The starting design is a 120-residue nanobody modelled against the bacterial ribosomal silencing factor RsfS.

Target sequence: MAVTPFELARIAAVAADDKKAKDILVLDLSDQTDVCDYFVICTGDNARMADSIVDEIREKIRKNTGLSPLSTEGREGLKWILVDYGSVVVHVFQPEVRDYYRLERLWEDAPRVDVGLEA

Starting nanobody: EVQLVESGGGLVQAGGSLRLSCAASGFTGRILITDWYRQAPGKQRVVVASIFRNGITVYSNSVKGRFTISRDNAKNTVYLQMNSLKPEDTAVYYCAAAWEDPNGDIDFYWGQGTQVTVSS

Predicted structure:
Amino acid sequence: MAVTPFELARIAAVAADDKKAKDILVLDLSDQTDVCDYFVICTGDNARMADSIVDEIREKIRKNTGLSPLSTEGREGLKWILVDYGSVVVHVFQPEVRDYYRLERLWEDAPRVDVGLEA
Amino acid sequence: EVQLVESGGGLVQAGGSLRLSCAASGFTGRILITDWYRQAPGKQRVVVASIFRNGITVYSNSVKGRFTISRDNAKNTVYLQMNSLKPEDTAVYYCAAAWEDPNGDIDFYWGQGTQVTVSS
């Protein structure tokens, strides 16, 4: 079972959307890093929602691809959670940290990728 | 008290190299990300490189392949190795960090900056 990095990013984004994550962005970082292909960035309104988004992403990826994360950071505070799948890295923020740090501004050079989330 | 101190800036000829350092002190907890930004005269401050706690590094298009961000955890220091420098790399370079305290709160810190000037 071969999943492409794009397909993996789409599964993560769809899972986040299913849990009502806000401001979902997928960035193509292939020109900005040698270690991954995509960032999937989204916002959960509070700690419980952010944790639920992470759980759904992990569940959906596990079910569809059999993959587990290489690492997870930030599960203790739940304000900025990083879930590393190698080719795809997922970032789940609460709003204050998302707005202050502005990760999407940091990676402004990276193309946004349309993974077909709109209803 | 939390401090980030940049060093290593200076004047260098085009094609040359410099290594910037960002030494962190006064932290309790974990640094989640350290960034290098630069601000050229009359321009907005922009990120050039980032290193995450898990070791992932990210670069802007303008510096990828020429700059390398790295970290020495024993010294709480992040480096920016700048090779093949160009006059357009002239800027004040700042380090910044997001820090997670033991309670899970995230705070942000900036250094004061170090000048890099690349002459042709």

Residues are numbered sequentially along each chain, not by an antibody scheme. None of these binders has been made or tested, so every structure and outcome is a computed prediction.

The nanobody's CDR2 lies across a largely hydrophobic target surface that includes Phe39, Leu82 and Trp107, and runs alongside the target loop from Asp31 to Val35. CDR1 and CDR3 gather around the target's Trp80 and Tyr101 and reach its charged Glu73, Glu76 and Lys79, while framework residues cover target Leu106. This design is the first running best.

## Y59P

Q: In CDR2, Tyr59 shares a backbone-to-backbone hydrogen bond with target Gln32. What is the expected binding outcome of Y59P?

A: Probably diminished binding. The mutant cannot be placed reliably on the target. Proline has no amide hydrogen and restricts the backbone, which may disrupt the pairing with the target loop.

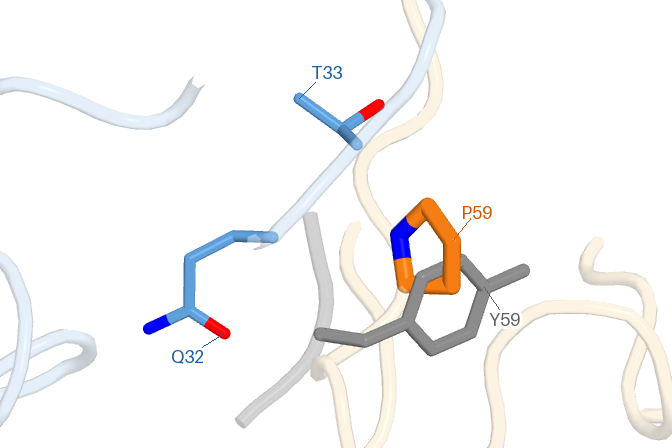
Y59P beside target Gln32 and Thr33, with the old side chain in gray, the new one in orange and target residues in blue. Here and below, any dashes link polar atoms that lie close in one sampled model; the description keeps to bonds found in a majority of the models.

## F52D

Q: Phe52 in CDR2 rests against target Phe39, Leu82, His91 and Trp107. Is predicted binding diminished in the F52D mutant?

A: Yes, greatly. No trustworthy binding pose emerges. The likely cost is trading a hydrophobic ring for a charge that must give up water to enter a mostly nonpolar patch.

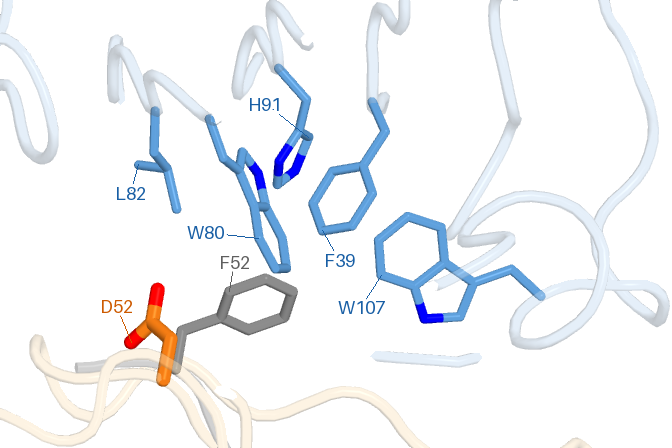
F52D laid onto the earlier design's pose, among target Phe39, Trp80, Leu82, His91 and Trp107.

## G104Y

Q: Gly104 in CDR3 only grazes target Gly77 and Lys79. Plainly, does G104Y help or harm predicted binding?

A: It helps, and the mutant becomes the running best. The tyrosine lies against target Glu76 and Gly77, and its backbone hydrogen-bonds to Lys79. Elsewhere, binder Arg53 gains a hydrogen bond to the backbone of target Trp80, and binder Glu100 no longer sits close to the like-charged target Glu76. The ring probably covers a stretch of loop that glycine leaves bare.

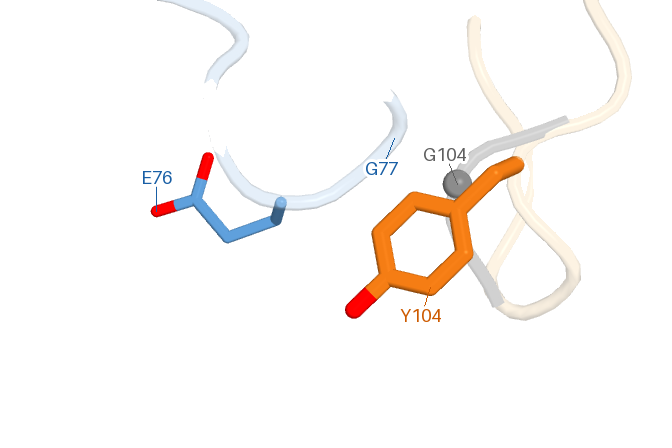
G104Y next to target Glu76 and Gly77.

## F52L

Q: Binder Phe52 now touches target Phe39, Trp80, Leu82, His91 and Leu103. Does F52L strengthen the nanobody's hold?

A: No, predicted binding stays roughly where it was, and phenylalanine is kept. Of those target partners, leucine retains only Leu82. The contacts alone do not explain this tolerance, though staying hydrophobic at a moderate size may be enough.

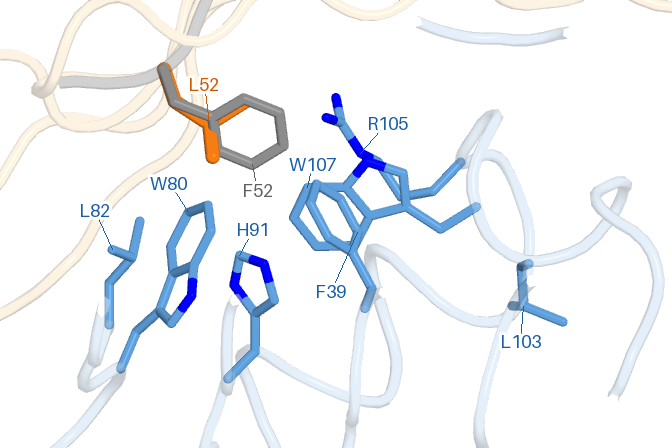
F52L among target Phe39, Trp80, Leu82, His91, Leu103, Arg105 and Trp107.

## V58H

Q: Val58 in CDR2 nestles against target Gln32, Phe39 and Trp107. What is the predicted effect of V58H on binding?

A: Negative, and strongly so. The mutant's position on the target becomes uncertain. A larger, more polar ring probably fits poorly where valine meets the aromatic side chains.

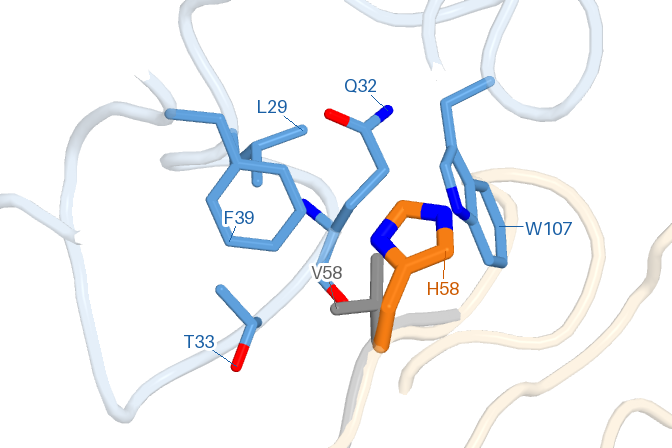
V58H superimposed on the earlier design's pose, with target Leu29, Gln32, Thr33, Phe39 and Trp107.

## S50L

Q: Ser50 in CDR2 touches target Trp107. Is S50L expected to be favourable or unfavourable for binding?

A: Very unfavourable. Leucine reaches the same tryptophan, but binder Val47 loses touch with it. Binder Phe52 also leaves target Leu103, and binder Arg53 loses its hydrogen bond to target Trp80. The added bulk seems to displace its neighbours.

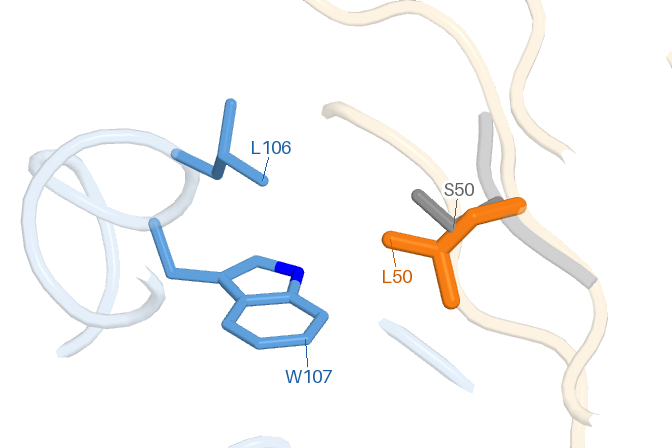
S50L beside target Leu106 and Trp107.

## Y59N

Q: Binder Tyr59 pairs with target Gln32 through its backbone. What binding outcome should we expect from Y59N?

A: Probably weaker binding. The backbone hydrogen bond survives, but binder Lys64 loses its contact with target Thr33 and its salt bridge to Asp34, while gaining a bond to the backbone of Asp31. The aromatic side chain may help organize this edge of the interface.

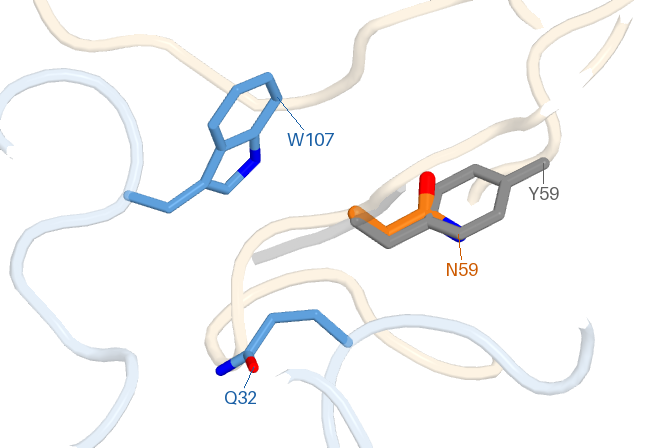
Y59N with target Gln32 and Trp107.

## S50I

Q: Binder Ser50, still against target Trp107, now becomes isoleucine. Is modelled binding diminished in the S50I mutant?

A: Yes, diminished. Isoleucine touches target Leu106 as well as Trp107, but binder Val47 loses that tryptophan, and binder Leu32 and Phe52 both come off target Trp80. Together with S50L, this suggests there is room only for a small residue.

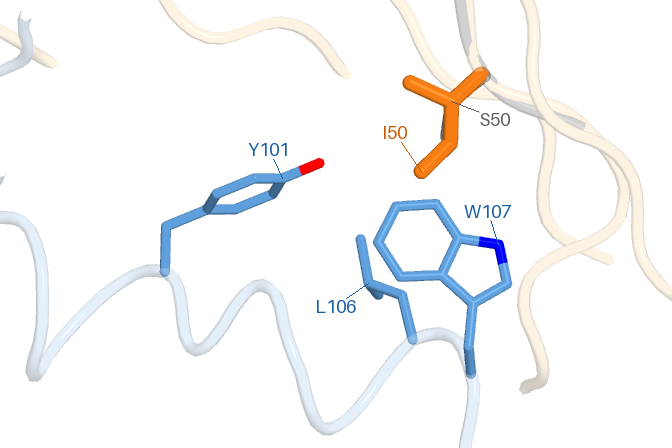
S50I near target Tyr101, Leu106 and Trp107.

## Y104R

Q: Binder Tyr104 covers target Glu76 and Gly77, with a backbone hydrogen bond to Lys79. Put simply, does Y104R help or harm?

A: It harms predicted binding. Arginine still lies against target Glu76 and Gly77, but forms no salt bridge there, and the bond to Lys79 disappears. A flexible charged chain appears to suit this loop less well than a flat ring.

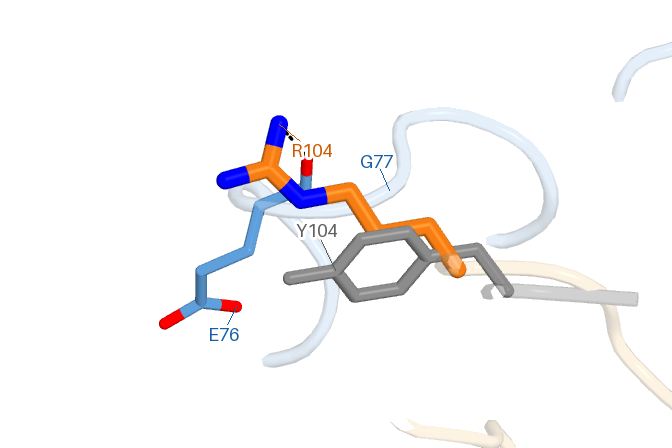
Y104R alongside target Glu76 and Gly77.

## I56F

Q: Ile56 in CDR2 sits against target Val35 and Val89. Does I56F strengthen the nanobody's grip?

A: No, computed binding gets weaker. The ring keeps target Val35 and reaches Cys36 and Phe39, but gives up Val89. Binder Asn61 and Lys64 also lose packing against target Asp109 and Asp31, respectively. The branched isoleucine probably matches the valines better.

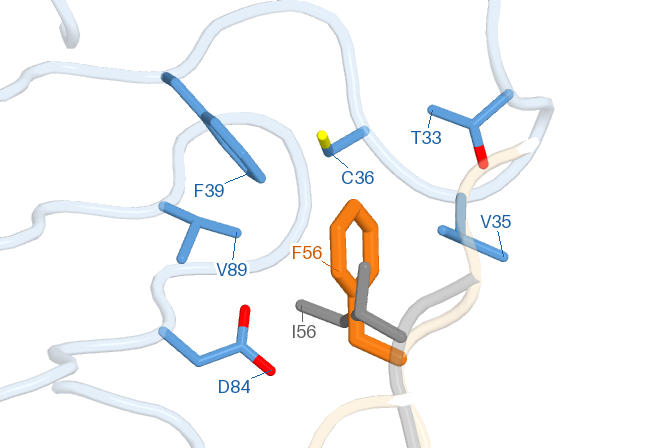
I56F among target Thr33, Val35, Cys36, Phe39, Asp84 and Val89.

## Y104S

Q: Y104S removes the binder ring resting on target Glu76 and Gly77. What is its expected effect on binding?

A: Negative. Serine only brushes those residues and target Lys79, and binder Arg53 loses its bond to target Trp80. Serine keeps a hydroxyl, so tyrosine's advantage probably comes from its ring.

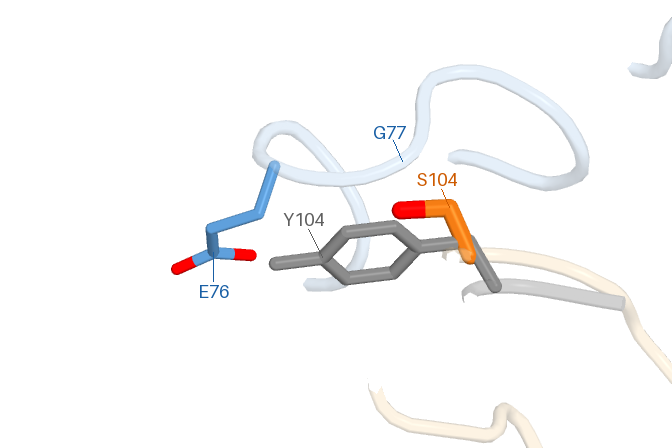
Y104S by target Glu76 and Gly77.

## F52W

Q: Binder Phe52 is surrounded by target Phe39, Trp80, Leu82, His91 and Leu103. Is F52W favourable or unfavourable for predicted binding?

A: Highly unfavourable. Tryptophan picks up target Val89 but loses Trp80 and Leu103. Next door, binder Arg53 loses its contacts with target Glu73 and Trp80, and binder Asn54 leaves target Leu82. The larger ring may push this part of CDR2 out of place.

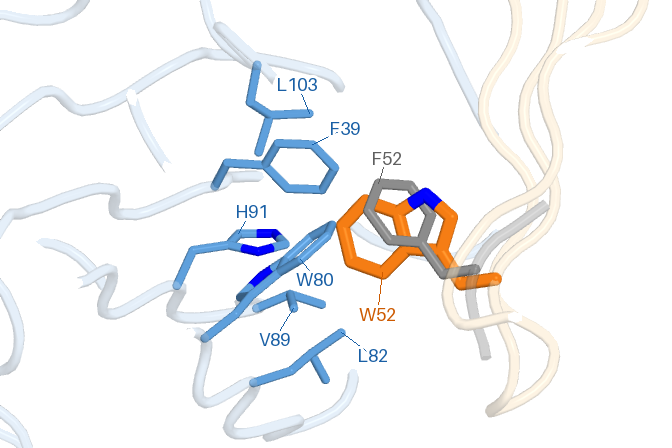
F52W amid target Phe39, Trp80, Leu82, Val89, His91 and Leu103.

## Y59W

Q: Binder Tyr59 still has its backbone bond to target Gln32. What is the expected outcome of Y59W?

A: Probably unchanged binding, so tyrosine stays. Tryptophan keeps that bond, adds one to the backbone of target Asp31, and lies along Gln32, Thr33 and Asp34. Binder Lys64 meanwhile loses its packing against target Gln32 and Thr33, so gains and losses may cancel.

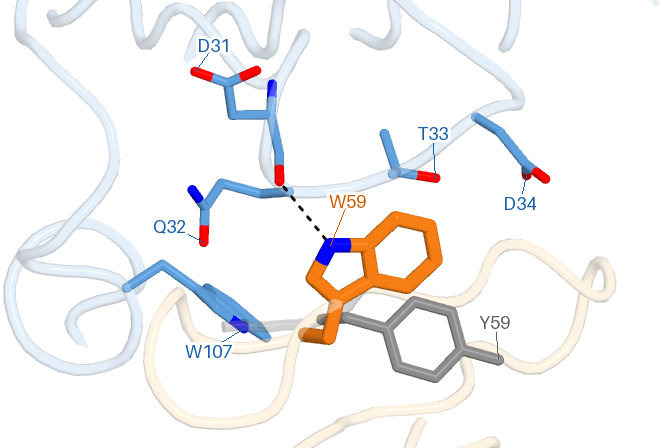
Y59W with target Asp31, Gln32, Thr33, Asp34 and Trp107.

## L32R

Q: Leu32 in CDR1 leans on target Trp80. Is binding diminished in the L32R mutant?

A: No, it is predicted to be greatly enhanced, and L32R joins G104Y in the running best. Arginine stays against target Trp80, hydrogen-bonds to its backbone and forms a salt bridge with target Glu73. Its long stem probably does leucine's job while the charged tip adds polar contacts, outweighing losses such as binder Arg53's bond to the same backbone.

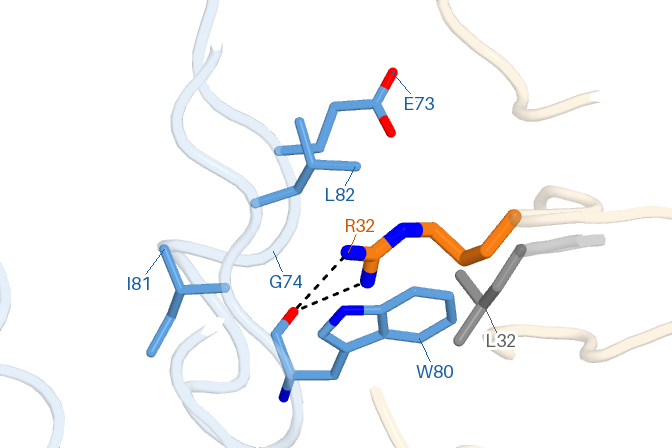
L32R near target Glu73, Gly74, Trp80, Ile81 and Leu82.

## F52W alongside Arg32

Q: In the new running best, binder Phe52 contacts target Phe39, Trp80, Leu82 and His91. Plainly, does F52W help or harm here?

A: It harms predicted binding, though less severely than before. Tryptophan keeps all those partners and adds target Leu103, so the contacts do not explain the drop. Crowding remains a possibility.

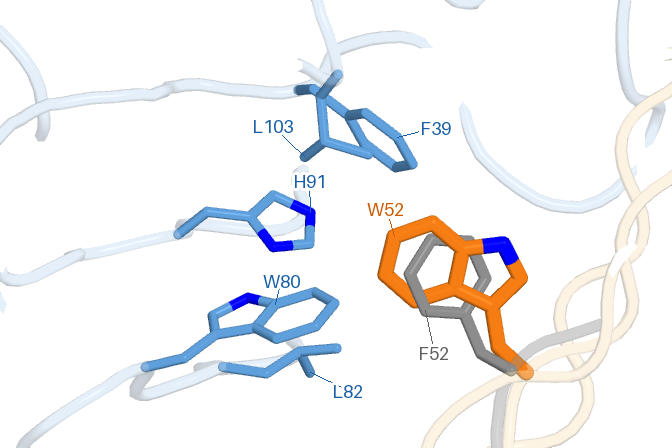
F52W with target Phe39, Trp80, Leu82, His91 and Leu103.

## D35I

Q: Asp35 in CDR1 hydrogen-bonds to target Tyr101. Does D35I strengthen the nanobody's hold?

A: Yes, predicted binding strengthens, and the mutation is carried into the running best. Isoleucine gives up the hydrogen bond and settles against target Leu106. Packing shifts around it: binder Phe52 and Phe108 gain target Trp107 and Leu103, respectively, while binder Ile33, Tyr37 and Val47 lose some contact. Removing a charge from these hydrophobic surroundings is probably worth more than the lost bond.

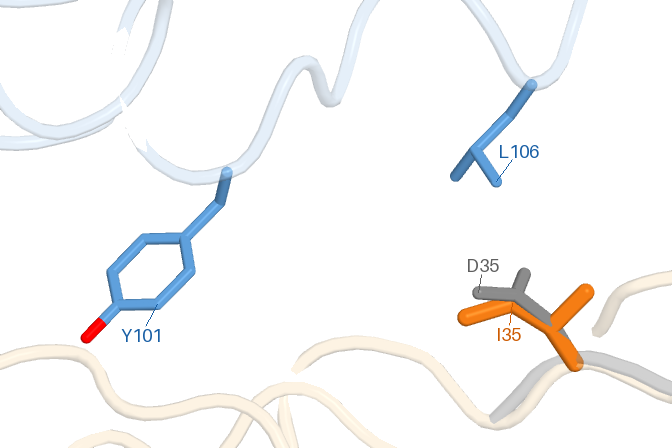
D35I beside target Tyr101 and Leu106.

## F108I

Q: Phe108 in CDR3 rests on target Tyr101 and Leu103. What is the modelled effect of F108I on binding?

A: Neutral, and the running best stands. Isoleucine keeps target Tyr101 but not Leu103, suggesting that a smaller hydrophobic side chain does most of the job.

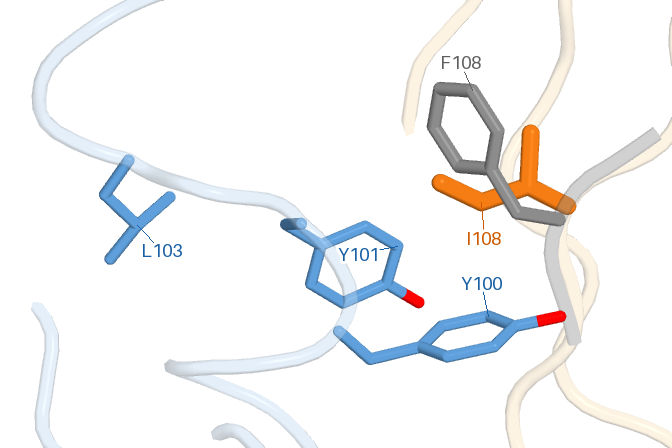
F108I near target Tyr100, Tyr101 and Leu103.

## What RsfS wants from a binder

The best design overall carries L32R, D35I and G104Y. It is predicted to bind far better than the starting nanobody, and its interface is modelled with confidence.

Final nanobody: EVQLVESGGGLVQAGGSLRLSCAASGFTGRIRITIWYRQAPGKQRVVVASIFRNGITVYSNSVKGRFTISRDNAKNTVYLQMNSLKPEDTAVYYCAAAWEDPNYDIDFYWGQGTQVTVSS

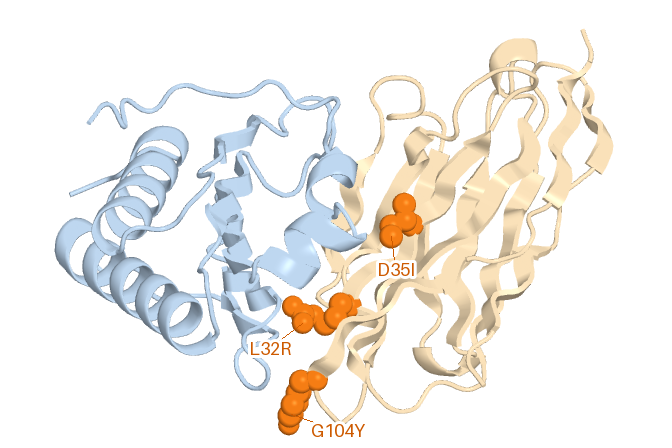
The whole final complex, with the target in pale blue, the binder in pale orange and the side chains changed by L32R, D35I and G104Y as orange spheres.

The predictions favor a snug hydrophobic centre. That means phenylalanine or leucine at binder position 52 against the patch around target Leu82, and compact branched side chains at binder positions 35, 56 and 58 against target Leu106, Val35 and Trp107, respectively. Binder position 50 does best as a small serine, and position 108 accepts phenylalanine or isoleucine.

Around that centre, they favor arginine at binder position 32, where it meets both target Glu73 and Trp80, and tyrosine at binder position 104, over target Glu76 and Gly77. Binder position 59 suits an aromatic residue whose backbone can pair with target Gln32.

In the binder, the predictions argue against extra bulk at 50, 52, 56 and 58, aspartate at 35 or 52, proline or asparagine at 59, and removing the ring at 104. A larger side chain often touches more of this target while predicted binding gets no better, so each mutation is best judged together with what its neighbours lose.